The binder covers a surface formed by a short target helix and the loops beside it, where aromatic and other nonpolar side chains lie among charged and polar ones. The target is the WSC domain of a polycystin-1-related protein from the coral Acropora millepora.

Target sequence: VPWLVGCYRYDFDSSIEVSYHLDHAEPFSCVRLCASNESFRYAAVKNGRSCLCLARVEEKNRLNSSFCDVSCSEEMVNFTCGGKNVASVYSTA

Starting minibinder, 80 residues: LSKRYLIVMVQMFFSYLQGRGKIDKVGEKDLRAFFRKEFFKYAVKHGKFSEEEAEEVLRKDFEFIYDAFKELYREYKRAQ

The binder's first helix lies across target Trp3, Phe28 and the loop from Glu75 to Phe79. Its second helix, the following loop and the start of its third helix add contacts around target Glu26, Phe28, Arg32 and Glu75. All structures and effects described here are computational predictions, unconfirmed by experiment. Each step starts from the best design so far, and only improvements are carried forward.

## Step 1: Phe49Gln

Binder Phe49, in the loop after helix 2, rests against target Phe28 and Arg32. With glutamine there, the design scores far below the start. The variant cannot be placed reliably, so its contacts are unknown, but a polar amide is probably a poor substitute for the ring's broad packing surface.

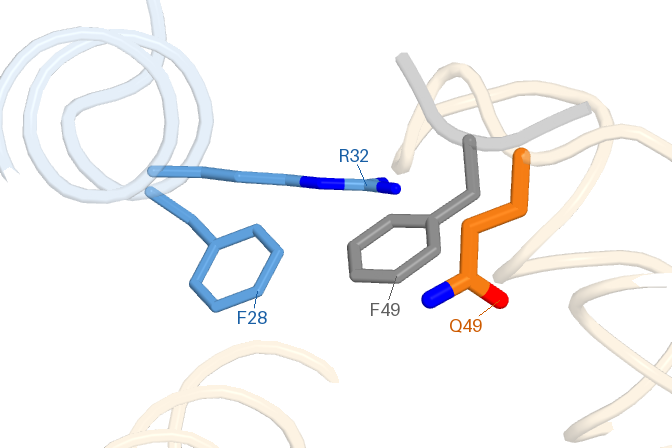
Phe49Gln, with the old side chain in gray, the new one in orange, and target Phe28 and Arg32 in blue. The close-ups each come from a single predicted structure, whose polar contacts are dashed; some don't hold up in repeat predictions, and the text doesn't count them.

## Step 2: Met12Ser

Serine replaces binder Met12, which reaches from helix 1 to target Trp3, Pro27, Phe28, Val31 and Phe79. The mutation is predicted to be severely damaging. No dependable binding geometry emerges, plausibly because a short, polar side chain leaves this hydrophobic patch unfilled.

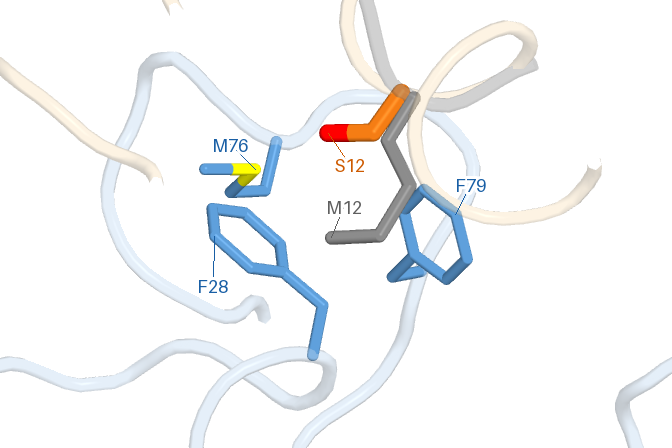
Met12Ser near target Phe28, Met76 and Phe79, with the old binder superimposed on the new pose.

## Step 3: Arg20Leu

Binder Arg20, on helix 1, lies against target Glu75. Changing it to leucine is predicted to be slightly beneficial, and the mutation is kept. Leu20 still touches Glu75, suggesting that this contact needs no positive charge. Elsewhere, binder Gln18 gains a hydrogen bond to target Asn78 and binder Val8 reaches target Thr92, either of which may contribute.

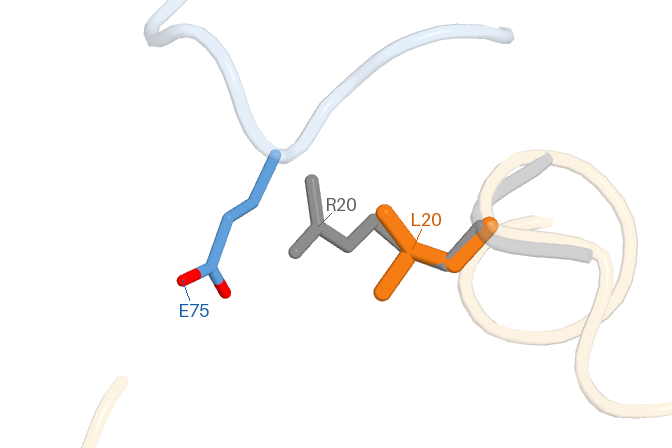
Arg20Leu beside target Glu75.

## Step 4: Met9Phe

On helix 1, binder Met9 contacts target Phe28. Phenylalanine in its place is predicted to be neutral, so methionine stays. The new ring meets the same partner, while binder His46 loses its hydrogen bonds to target Glu26 and Glu75. Either nonpolar side chain seems adequate here.

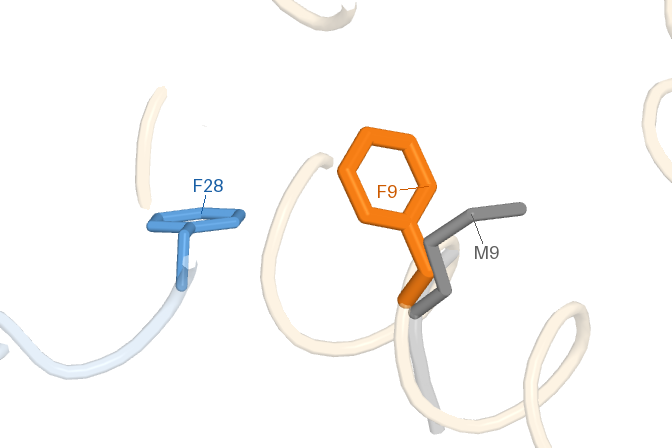
Met9Phe beside target Phe28.

## Step 5: Tyr5Phe and Gln18Val

Both mutations fall in binder helix 1, where Tyr5 touches target Val31, Arg32 and Ala35, and Gln18 hydrogen-bonds to target Asn78. The pair is predicted to boost binding and is carried forward. Phe5 contacts Phe28, Arg32 and Ala35, while Val18 only grazes Asn78. Losing the hydroxyl may let the ring settle toward Phe28, but neither mutation can be credited separately.

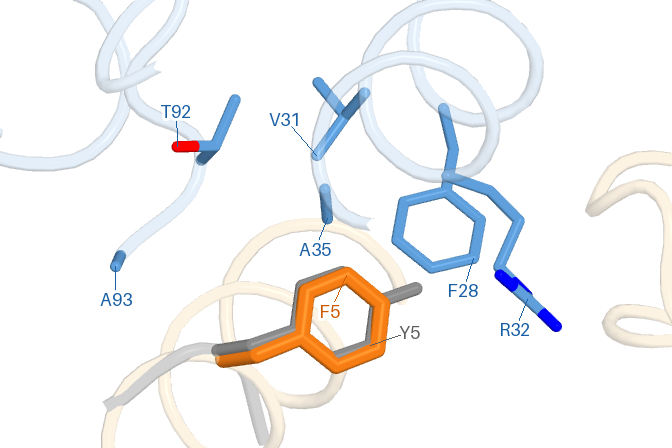
Tyr5Phe among target Phe28, Val31, Arg32, Ala35, Thr92 and Ala93.

## Step 6: Lys48Gly and Phe64Tyr

Binder loop residue Lys48 forms a salt bridge with target Asp23 and lies along Ser29, Arg32 and Leu33; binder Phe64, in helix 3, has no consistent target contact. The double mutant scores below the best design so far. Gly48 offers only a backbone hydrogen bond to Arg32, and Tyr64 finds no steady partner. The missing lysine is the likelier cause, though this step alone cannot establish that.

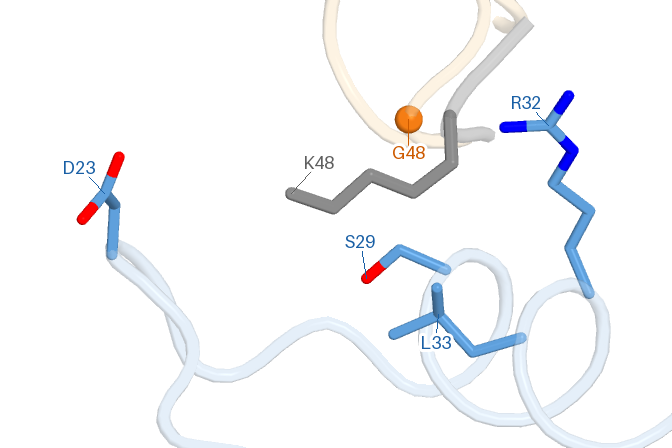
Lys48Gly with target Asp23, Ser29, Arg32 and Leu33.

## Step 7: His46Arg

Binder His46, in helix 2, hydrogen-bonds to target Glu26 and Glu75, touches Met76 and bonds through its backbone to Ser29. Arginine here is expected to hurt. It forms salt bridges with those glutamates and a hydrogen bond to target Ser73, but binder Lys48 loses its bridge to Asp23 and binder Met12 loses target Tyr90. The longer side chain may buy its new interactions by disturbing the fit elsewhere.

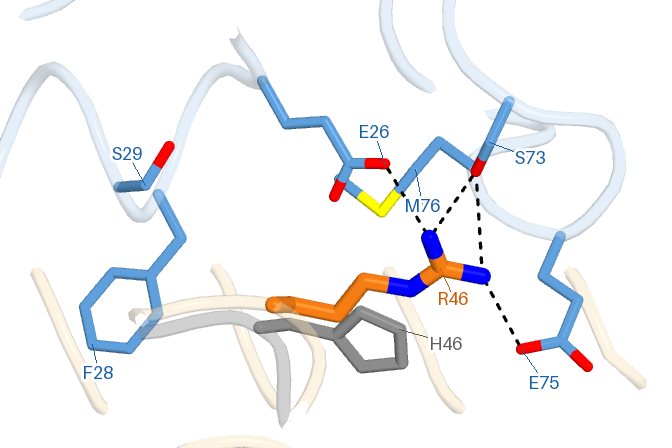
His46Arg among target Glu26, Phe28, Ser29, Ser73, Glu75 and Met76.

## Step 8: Lys48Gly

This time glycine alone replaces binder Lys48, the partner of target Asp23, Ser29, Arg32 and Leu33. The mutation is predicted to diminish binding. Only a backbone hydrogen bond to Arg32 is left at this position. Removing the lysine thus suffices for a setback without Phe64Tyr, probably because both its charge and its long hydrocarbon stem are useful.

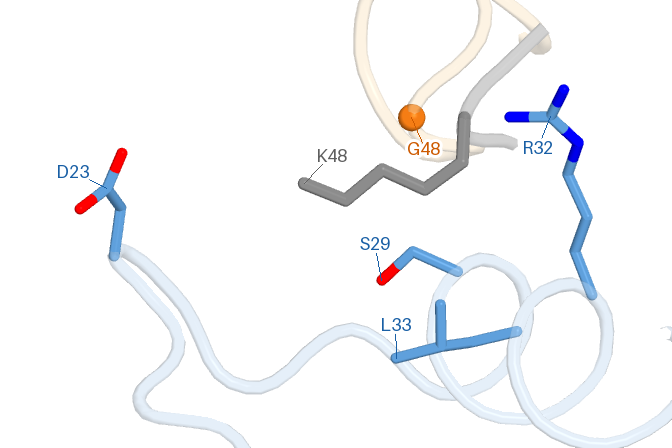
Lys48Gly beside target Asp23, Ser29, Arg32 and Leu33.

## Step 9: Gln11Tyr

Binder Gln11, on helix 1, leans on target Trp3. The tyrosine variant scores below the best design so far. Tyr11 keeps Trp3 and adds target Pro2, while the salt bridge from binder Lys48 to target Asp23 disappears. The local contacts do not explain the decline, although the bulkier ring might shift the binder.

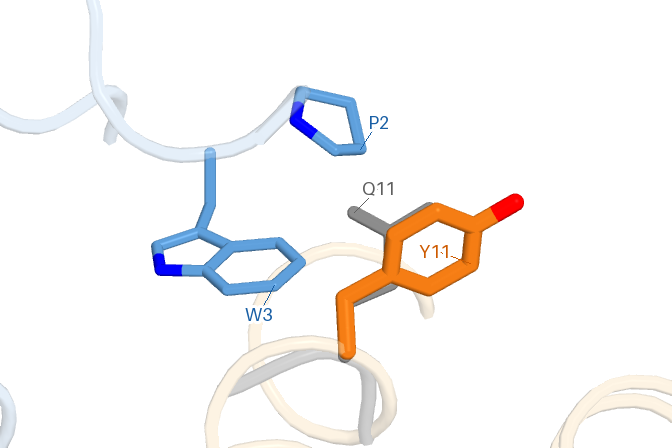
Gln11Tyr with target Pro2 and Trp3.

## Step 10: Tyr16Asn

From helix 1, binder Tyr16 hydrogen-bonds to target Glu75 and nestles against Glu75, Met76 and Phe79. Asparagine is predicted to be strongly deleterious. Asn16 still touches Met76 and Phe79 but bonds to the target backbone at Glu75 and Val77, and neither it nor binder Leu20 packs against Glu75. Tyrosine's combination of reach, ring and hydroxyl appears to suit this loop much better.

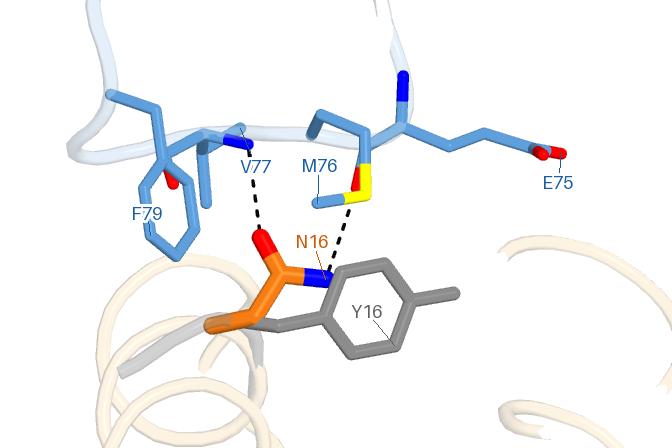
Tyr16Asn among target Glu75, Met76, Val77 and Phe79.

## Step 11: Phe5Thr and Gly47Glu

Binder Phe5 covers target Phe28, Arg32 and Ala35, while Gly47, in the binder loop, just brushes Phe28, Ser29 and Arg32. Together the mutations are expected to hurt greatly. Thr5 keeps only Ala35 of its former partners and bonds to the backbone of target Thr92. Glu47 meets Phe28 and forms a salt bridge with Arg32. Lost ring packing, a constrained loop or both could outweigh these polar gains.

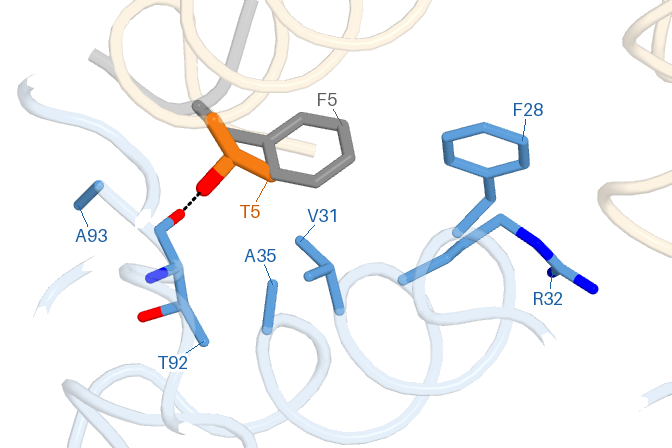
Phe5Thr among target Phe28, Val31, Arg32, Ala35, Thr92 and Ala93.

## Step 12: Gly19Trp and Leu20Asn

In binder helix 1, Gly19 scarcely reaches target Val77 and Asn78, and Leu20 rests on Glu75. The double mutant scores far below the best design so far. Trp19 contacts Asn78 and Asn20 bonds to the Glu75 backbone, but binder Ser15 and Tyr16 lose their respective hydrogen bonds to Asn78 and Glu75. Added bulk may displace the helix, though the two mutations are not separated here.

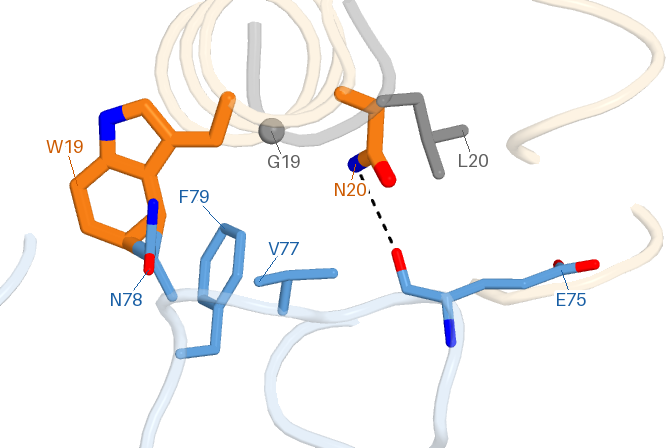
Gly19Trp and Leu20Asn with target Glu75, Val77, Asn78 and Phe79.

## Step 13: Ser15Tyr

Binder Ser15, on helix 1, touches target Trp3 and makes a backbone hydrogen bond to Asn78. Tyrosine is predicted to diminish binding sharply. Its ring reaches Trp3, Asn78 and Phe79, and it bonds to the Asn78 backbone, while binder His46 loses a backbone hydrogen bond to target Ser29. The richer local contacts do not account for the result; perhaps close approach requires a small residue.

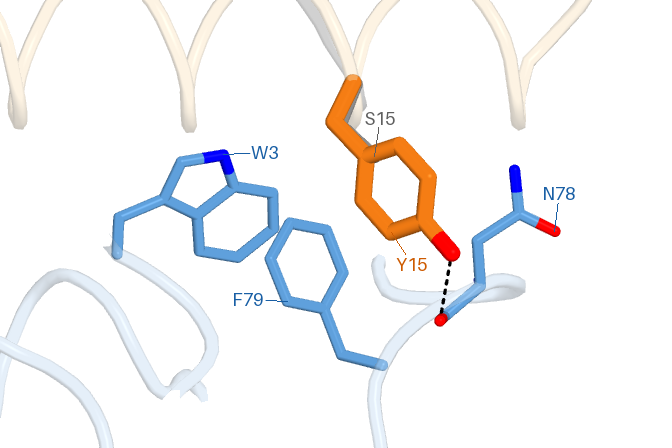
Ser15Tyr with target Trp3, Asn78 and Phe79.

## Step 14: Gly19Leu

Leucine replaces binder Gly19, which skims target Val77 and Asn78. This is predicted to be highly damaging, and the binder's placement becomes too uncertain to read contacts. Taken with the tryptophan variant in step 12, the result suggests little room for bulk where the helix passes this target loop.

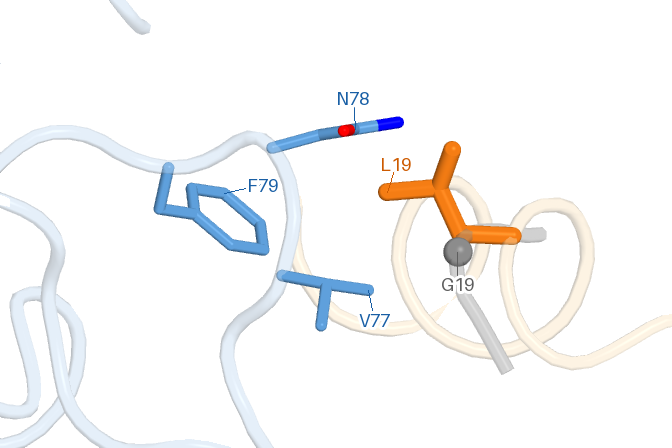
Gly19Leu near target Val77, Asn78 and Phe79.

## Step 15: Tyr42Phe

Binder Tyr42, in helix 2, sits against target Phe28. With phenylalanine, the variant scores slightly above the best design so far and takes its place. Phe42 keeps the contact, although binder Phe49 no longer meets Phe28. The hydroxyl appears dispensable beside this nonpolar partner, but the contacts give no clear reason for the small gain.

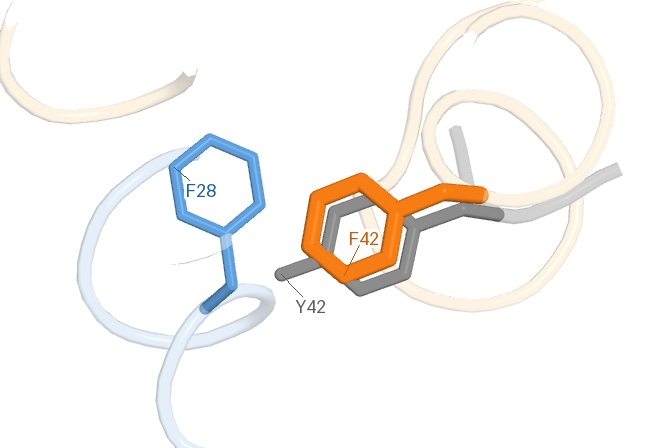
Tyr42Phe beside target Phe28.

## Step 16: Lys48Gly

In the design carrying Phe42, binder Lys48 still pairs with target Asp23 and lines Ser29, Arg32 and Leu33. Glycine is again predicted to be deleterious. It makes just the backbone hydrogen bond to Arg32, and binder His46 loses its backbone-to-backbone bond with Ser29. The lysine may therefore also steady its neighbours.

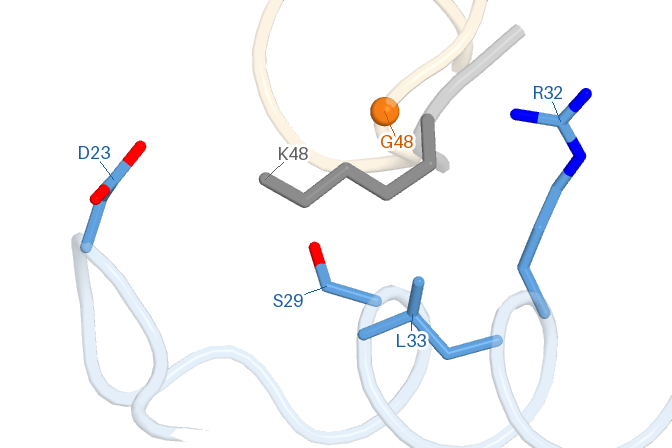
Lys48Gly near target Asp23, Ser29, Arg32 and Leu33.

## Step 17: Arg4Tyr and Gly47Tyr

Binder Arg4, early in helix 1, touches target Ala93 and lies near the like-charged target Arg41; binder Gly47 lightly contacts Phe28, Ser29 and Arg32. Tyrosine at both positions is expected to hurt badly. Tyr4 keeps Ala93 without the repulsion, and Tyr47 spreads over Phe28, Val31 and Arg32, but binder Phe5 and Met9 lose Phe28. Tyr47 may crowd out helix 1, though a cost from Tyr4 cannot be excluded.

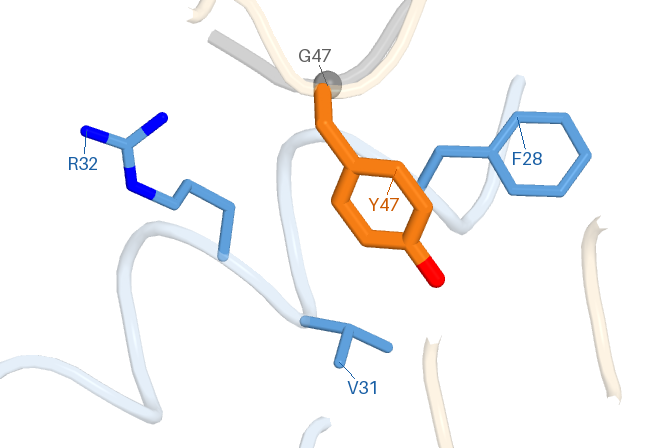
Gly47Tyr with target Phe28, Val31 and Arg32.

## Step 18: Phe5Val

Valine replaces binder Phe5, whose ring spans target Phe28, Arg32 and Ala35. The variant scores far below the best design so far. Val5 reaches only Ala35, and binder His46 loses its backbone hydrogen bonds to target Ser29. As with threonine in step 11, a short branched side chain seems unable to span the target helix, even when it is nonpolar.

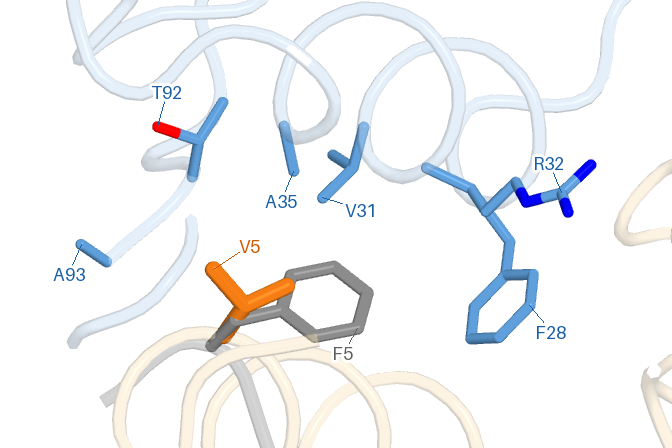
Phe5Val among target Phe28, Val31, Arg32, Ala35, Thr92 and Ala93.

## The resulting design

The best design overall comes from step 15 and carries Tyr5Phe, Gln18Val, Arg20Leu and Tyr42Phe. It scores far above the start, and its interface is predicted with confidence.

Final sequence: LSKRFLIVMVQMFFSYLVGLGKIDKVGEKDLRAFFRKEFFKFAVKHGKFSEEEAEEVLRKDFEFIYDAFKELYREYKRAQ

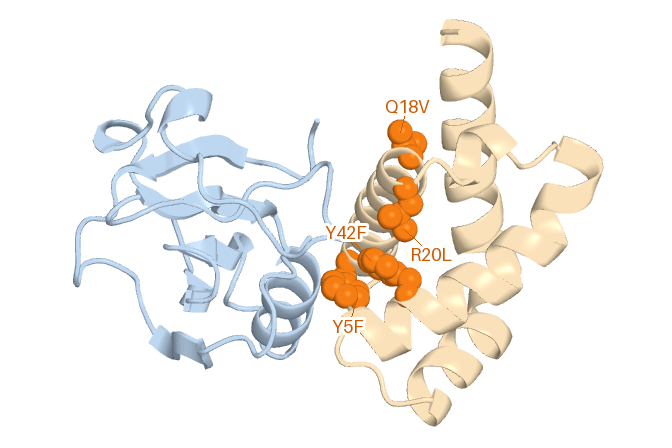
The whole final complex, with the target in pale blue, the binder in pale orange and the side chains that differ from the start as orange spheres.

## What this target wants from a binder

The predictions favor nonpolar packing around target Phe28 and along Arg32. On the binder, that means a long hydrophobic side chain such as methionine at 12 and aromatic rings at 5 and 49. Phenylalanine has a slight edge over tyrosine at 42, and position 9 accepts methionine or phenylalanine.

Around this core, they favor binder Tyr16 against the target's Glu75 loop, His46 bonding to target Glu26 and Glu75, and Lys48 reaching target Asp23. Leucine is slightly preferred to arginine at binder position 20, and glutamine is preferred to tyrosine at 11.

They argue against shortening binder residues 5, 12, 16 or 48, making 49 polar, or adding bulk at Ser15 or Gly19. Keeping Gly47 also looks prudent, although it is only ever mutated alongside another residue. In these models, an extra salt bridge or ring contact is a poor trade when it unsettles interactions already in place.